Mutating a minibinder against a bacterial phasin domain-containing protein

The target was a bacterial phasin domain-containing protein, with this sequence: MNIEQHMAAATRIERSLQKCTVQDWEMKIEGAMLAGTHWLNATLHRMGVTQPAADVFHSYLLTVNEYRRLCVAADETVRALSEIEDLRPPFVRGNWQGAQAAADRALALLSAIRVKVTQAG

The starting design was a 71-residue minibinder: RFARFIERLRAFRRRVASSADEALLVDDFIESWFRFERGASGVLRRYKNDDDVDESDARRFRSIEEDLFFF

Predicted complex (target, then binder):
Amino acid sequence: MNIEQHMAAATRIERSLQKCTVQDWEMKIEGAMLAGTHWLNATLHRMGVTQPAADVFHSYLLTVNEYRRLCVAADETVRALSEIEDLRPPFVRGNWQGAQAAADRALALLSAIRVKVTQAG
Amino acid sequence: RFARFIERLRAFRRRVASSADEALLVDDFIESWFRFERGASGVLRRYKNDDDVDESDARRFRSIEEDLFFF
Repeated sequence: MNIEQHMAAATRIERSLQKCTVQDWEMKIEGAMLAGTHWLNATLHRMGVTQPAADVFHSYLLTVNEYRRLCVAADETVRALSEIEDLRPPFVRGNWQGAQAAADRALALLSAIRVKVTQAG
Repeated sequence: RFARFIERLRAFRRRVASSADEALLVDDFIESWFRFERGASGVLRRYKNDDDVDESDARRFRSIEEDLFFF
């Protein structure tokens, strides 16, 4: 997926997230992961670190060496997305208390990713 | 796990899709989510055939695959 397609997809997902309410913590966390991943792929393609044929899908599916290389290029974005990813097991697949706060954190991290990626471009 | 999230996704769609435009927006979200799951599954399959993956990474990926709904 090229840079423009990623940015457009991230923007559409963020519009869907605006319709979430306090009861939609799972959608907020999943949507933050999806949109954040699109923002990450857009900036990695822009930097020439990855090609459109080789999108990243999850930070936890990176080897330790791959994770380090991506952090050299886009440290804040990779770390923020990894934090969003860590919210999914307890609050999307599980039923831990504090899911609304976790969803708010996920959306705050997504906003930081968007700002970082769109400021650079 | 999967069934519960799909039910919540359908409930979300019913609640927010009051027009054709809103329905398309939610369907784009759903399609992106499924495309992402297919991409993640492809990464895991490629990893299984890569002898250069460190043992600690291989062990971690096997654990993720067993829990994989949608990575």

Nothing was measured in a lab: every structure and outcome here was a computational prediction.

The first design changed R to W at position 1, where the binder's arginine had no stable contact with the target. When it came to this mutation, predicted binding got worse. The tryptophan lay against the target's V92 and R93, so the contacts did not explain the decline. The arginine stayed.

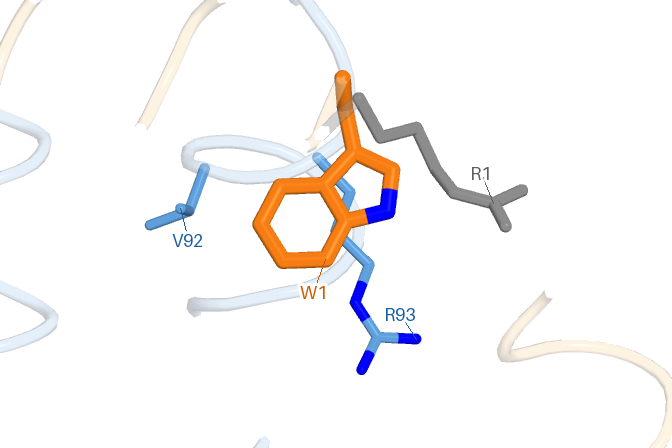
R to W at position 1 beside target V92 and R93, with the old side chain in gray, the new one in orange and the target's residues in blue. Each close-up shows one of several predicted models, with close polar atoms joined by dashes; the text follows the consensus of the predictions, so the two can differ.

Next came I to Q at position 64, a binder loop residue that rested against the target's Y60. Relative to the starting design, this was predicted to be detrimental to binding, and it was dropped. The glutamine could not be placed with confidence. A polar amide may have been a poorer partner for the tyrosine ring than a side chain with a broad nonpolar surface.

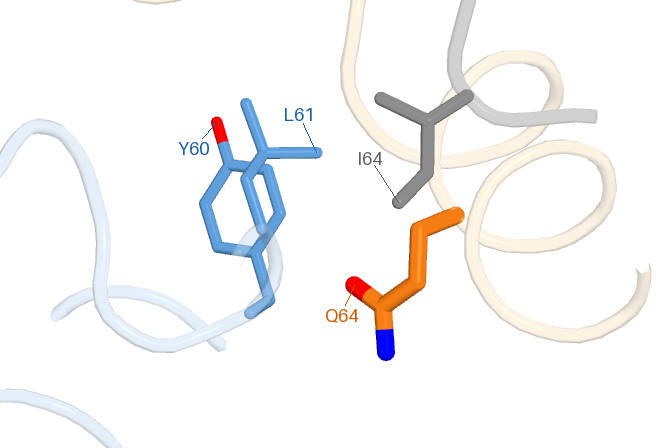
I to Q at position 64, with target Y60 and L61.

In the binder's second helix, G to N at position 39 replaced a glycine that only grazed the target's F57. Grafting it onto the starting design improved the predicted grip, making this the best design so far. The asparagine packed against F57, and elsewhere the binder's R8 picked up the target's W25. Glycine has no side chain, so the asparagine probably filled empty space beside the ring.

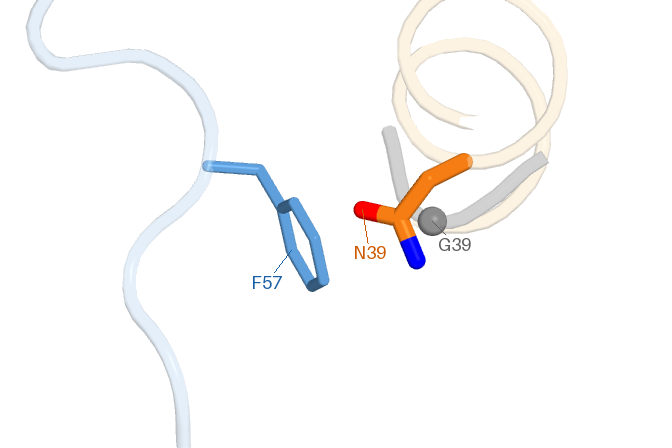
G to N at position 39, with target F57.

With N39 carried forward, the next design changed F to E at position 5, in the first helix, where the phenylalanine touched the target's E26, E30 and V92. For this binder, the mutation greatly hindered predicted binding and was discarded. The glutamate formed a salt bridge with target R93, but binder R4 lost its hydrogen bonds to the backbone of target R93 and G94, and binder R8 lost target W25. Putting a negative charge near two target glutamates, and giving up the ring's packing, probably cost more than the new bridge returned.

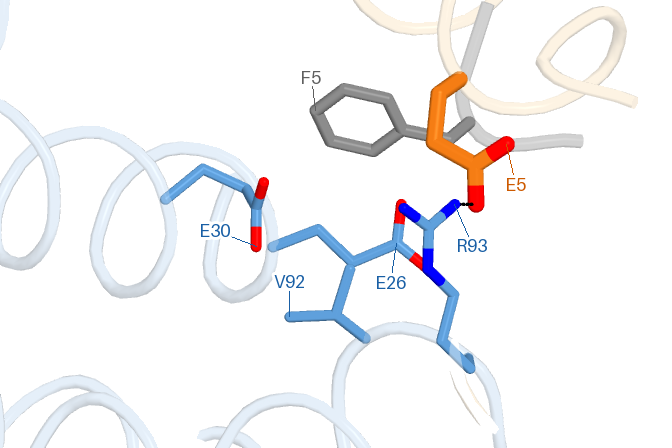
F to E at position 5, with target E26, E30, V92 and R93.

W to Y at position 33 altered a second-helix residue that hydrogen-bonded to the target's E30 and lay against both E30 and L34. With tyrosine there, modelled binding dropped, so the tryptophan stayed. The tyrosine preserved the interactions with E30 but lost L34, and binder F29 came away from target S16. The larger ring system seemed better able to serve a polar and a nonpolar neighbor at once.

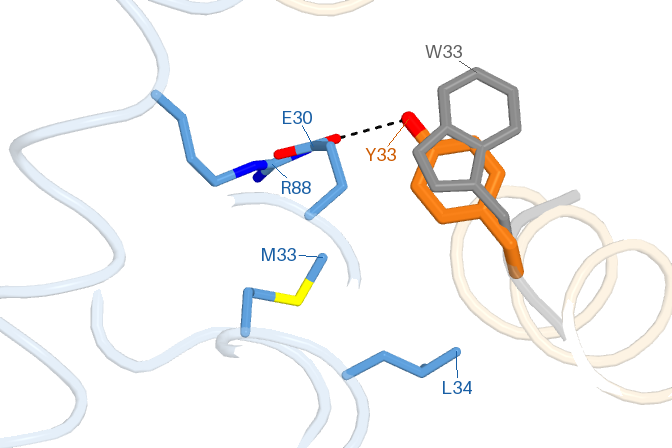
W to Y at position 33, with target E30, M33, L34 and R88.

Another design changed R to L at position 1. In the best design so far, this arginine leaned on the target's R93. According to the prediction, the leucine variant bound worse, and it was set aside. Leucine also touched R93, and binder R4 gained a salt bridge with target E26, so the contacts again offered no clear cause. Since tryptophan had also done worse, this end of the chain may simply have been ill suited to hydrophobic residues.

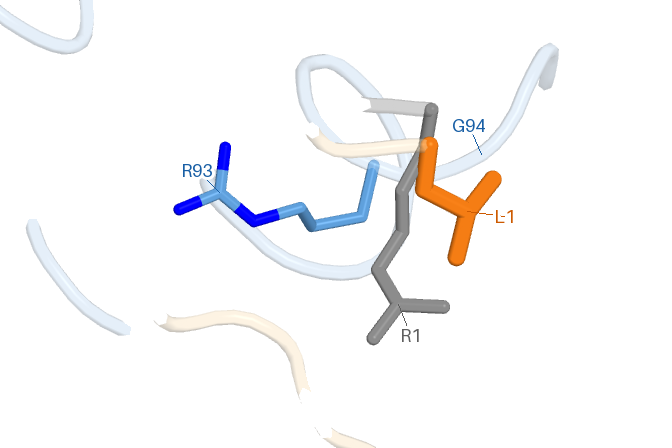
R to L at position 1, with target R93 and G94.

F to Y at position 5 added a hydroxyl to the ring that sat against the target's E26, E30 and V92. Here predicted binding got much worse, and the phenylalanine was retained. The tyrosine had no reliable modelled position, which left the cause uncertain. Taken with the glutamate result, it suggested that this site tolerated added polarity poorly, even with the ring intact.

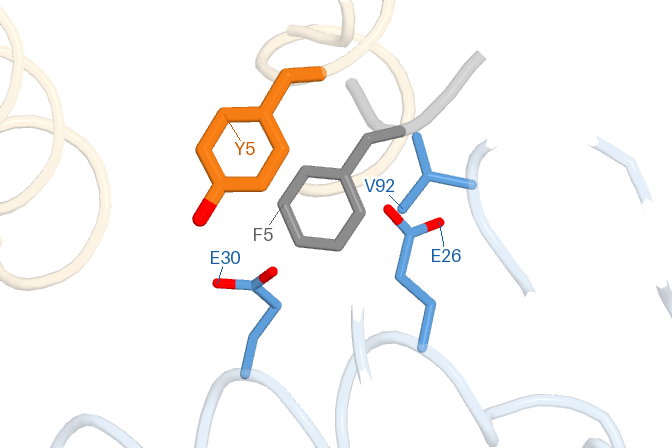
F to Y at position 5, with target E26, E30 and V92.

In the second helix, L to S at position 25 replaced a leucine that lay along the target's R12 and R15 while its backbone hydrogen-bonded to target S16. The mutation was predicted to be highly detrimental relative to the best design so far, and was not kept. Serine added hydrogen bonds to target R12 and S16 but lost target R15. Although other binder residues gained contacts, R4 lost its bonds to the target backbone from V92 to G94. Arginine side chains have nonpolar stems, and covering them with leucine may have been worth more than hydrogen bonds that must compete with water.

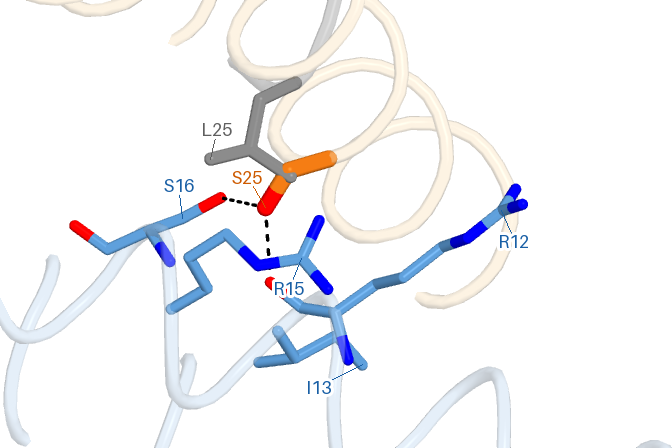
L to S at position 25, with target R12, I13, R15 and S16.

E to D at position 22 shortened a second-helix side chain that touched the target's K19 and formed a salt bridge with it. Adding this to the best design so far improved its predicted grip, and D22 was carried forward with N39. The aspartate made the same kinds of contact, while binder F12 lost its contact with K19. The shorter side chain might have held the bridge with less loss of flexibility, but the contacts alone did not account for the gain.

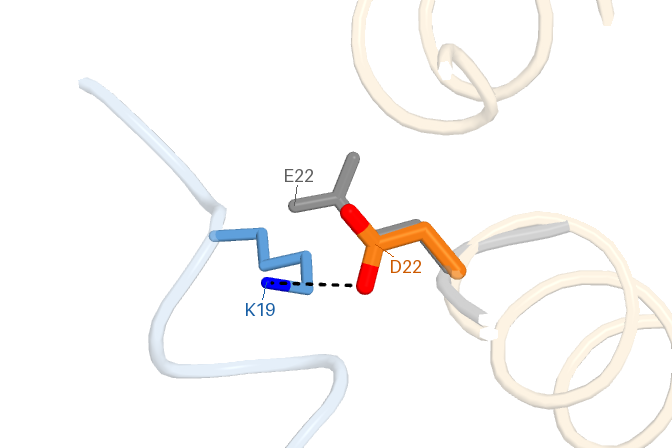
E to D at position 22, with target K19.

F to E at position 5 was then tried on this new background, where the phenylalanine touched the target's E26, M27, E30 and V92. Once more it severely hindered predicted binding and was rejected. The glutamate again paired with target R93, and despite some new packing elsewhere, binder R4 lost its hydrogen bonds to the target backbone from V92 to G94. The repeat suggested that the ring both packed against the target and helped keep R4 in place.

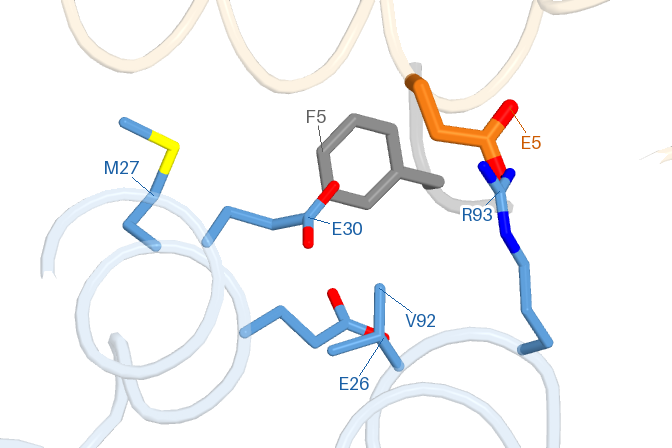
F to E at position 5, with target E26, M27, E30, V92 and R93.

The next design combined L to Q at position 9 with Y to R at position 47. The leucine, in the first helix, touched the target's M27, and the tyrosine, in the second, hydrogen-bonded to the target's E66. With the pair in place, modelled binding rose, and both joined the best design so far. Q9 still touched M27, while R47 formed a salt bridge with E66 and a hydrogen bond to the backbone of target L61. Other contacts came and went, with binder F2 reaching target R93 and binder R8 leaving target W25. The new charge pair was a plausible contributor, but neither mutation was tested alone, so neither could be given the credit.

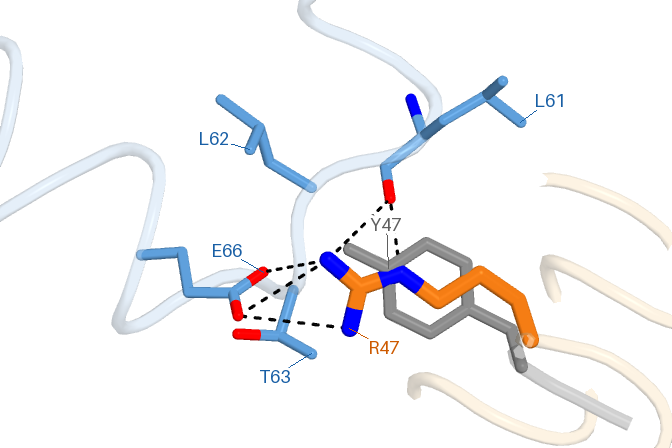
Y to R at position 47, with target L61, L62, T63 and E66.

R to A at position 4 replaced a first-helix arginine that formed a salt bridge with the target's E26 and hydrogen-bonded to the backbone of target V92 and G94. According to the prediction, this variant bound worse than the best design so far, which stayed unchanged. Alanine made no lasting contact, and binder F2 and F29 lost target R93 and M27, respectively. Binder R1 found the backbone of R93, but that apparently could not replace the reach and charge of R4.

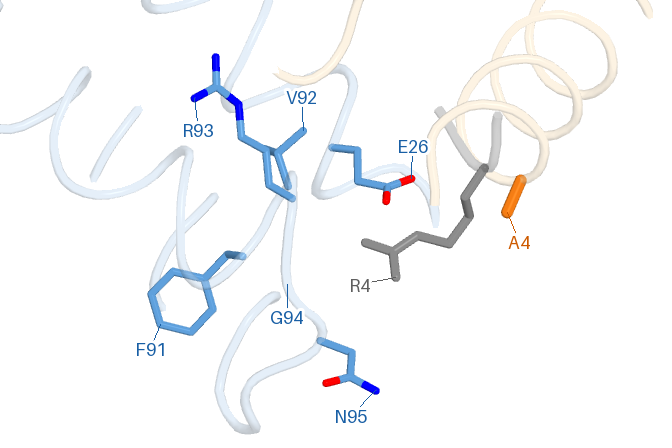
R to A at position 4, with target E26 and F91 through N95.

F to W at position 12 enlarged a first-helix ring that rested on the target's K19, C20, D24 and M27. With this mutation, predicted binding stayed about where it was, and the phenylalanine was kept. The tryptophan traded K19 for target S16 while holding the other contacts. The site seemed to accept either aromatic residue without rewarding extra bulk.

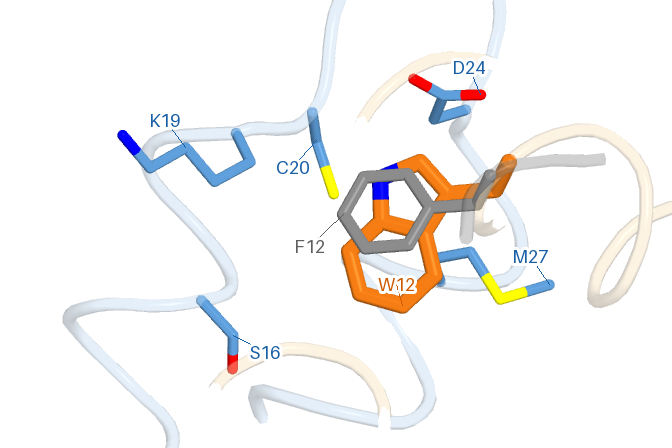
F to W at position 12, with target S16, K19, C20, D24 and M27.

I to Y at position 64 revisited the loop isoleucine, which by then only brushed the target's Y60 and L61. The mutation was predicted to be roughly neutral for binding and was not adopted. The tyrosine settled against Y60, but binder F29 and W33 lost packing on target L34, and binder R1 came close to the similarly charged target R93. A local gain may have been offset by those changes.

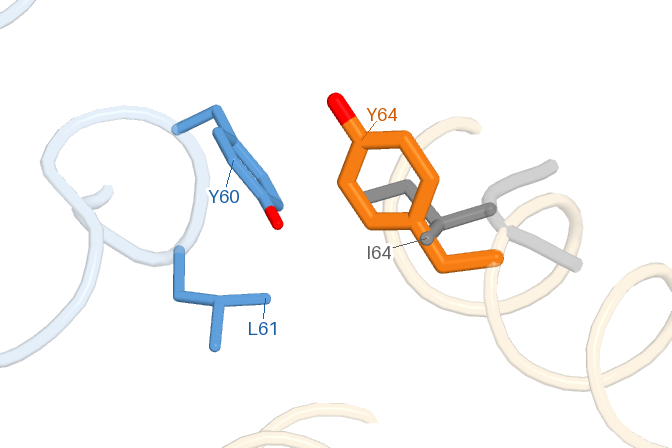
I to Y at position 64, with target Y60 and L61.

R to E at position 4 reversed the charge of the residue linking the target's E26 with the backbone of its V92 and G94. Grafting it onto the best design so far loosened the predicted grip, so the arginine remained. The glutamate found no consistent partner, and binder F2 lost target R93, though binder R1 gained a bond to the backbone of target G94. Like alanine, glutamate could neither pair with E26 nor donate side-chain hydrogen bonds, which probably explained both results.

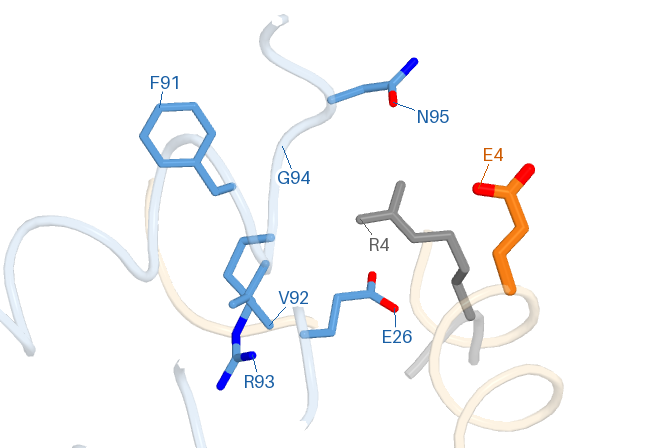
R to E at position 4, with target E26 and F91 through N95.

R to L at position 15 changed a first-helix arginine that lay against the target's Q23 and formed a salt bridge with its D24. For this binder, the mutation strongly hindered predicted binding, and it was left out. The leucine's placement was too uncertain to read contacts from. Losing the positive partner for D24 was a likely cause.

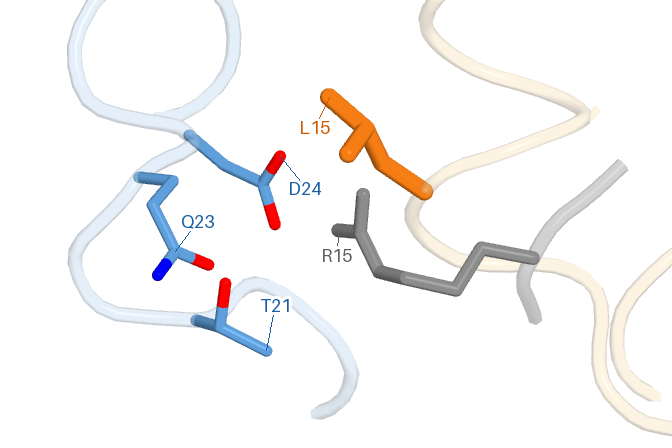
R to L at binder position 15, with target T21, Q23 and D24.

In the third helix, D to N at position 57 altered an aspartate that touched the target's T63 and hydrogen-bonded to the backbone of its V64. When this was tried, modelled binding dropped sharply, and the aspartate stayed. Asparagine kept T63 but lost the hydrogen bond. Binder R60 also lost its bond to the backbone of target Y60, and binder F61 came off target L62 and T63. A charged carboxylate accepts hydrogen bonds more strongly than an amide does, so D57 may have anchored this whole stretch.

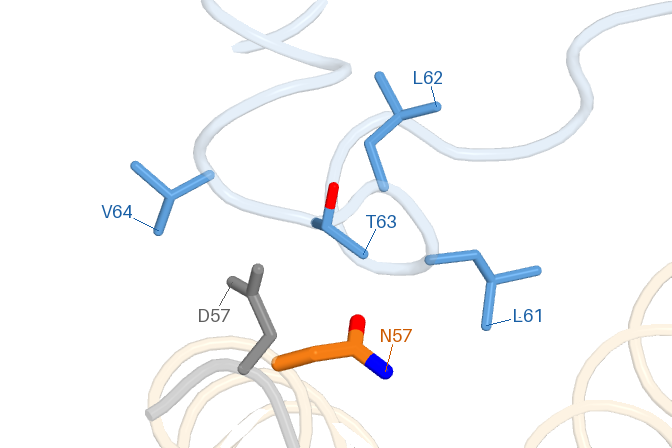
D to N at position 57, with target L61, L62, T63 and V64.

The best design overall carried L to Q at position 9, E to D at position 22, G to N at position 39 and Y to R at position 47. It was predicted to bind far better than the starting design, with a confidently modelled interface.

Its sequence was: RFARFIERQRAFRRRVASSADDALLVDDFIESWFRFERNASGVLRRRKNDDDVDESDARRFRSIEEDLFFF

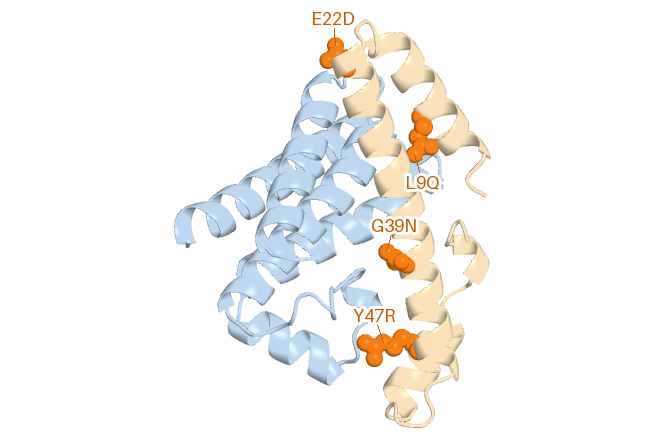
The final complex, with the target in pale blue, the binder in pale orange and the side chains that differ from the start as orange spheres.

Along the binder's first helix, the predictions favored positive charges facing the target's acidic residues: R4 for target E26 and the backbone of V92 and G94, and binder R15 for target D24. Between them, they favored phenylalanine at position 5 and accepted either phenylalanine or tryptophan at position 12.

On the second helix, they favored leucine at position 25 against target R12 and R15, and tryptophan at position 33 across target E30 and L34. Binder F29 and F36 also packed against the target, though neither was mutated. The predicted gains came with aspartate at position 22 facing target K19, asparagine at position 39 against target F57, and the combination of Q9 and R47, facing target M27 and E66. On the third helix, aspartate at position 57 was preferred for the backbone of target V64.

The predictions argued against hydrophobic replacements at position 1, polar ones at positions 5 and 25, tyrosine at position 33, glutamine at position 64, and giving up the charges at positions 4, 15 and 57. New salt bridges and hydrogen bonds did not pay off when they came at the cost of the packing made by binder F5 or L25.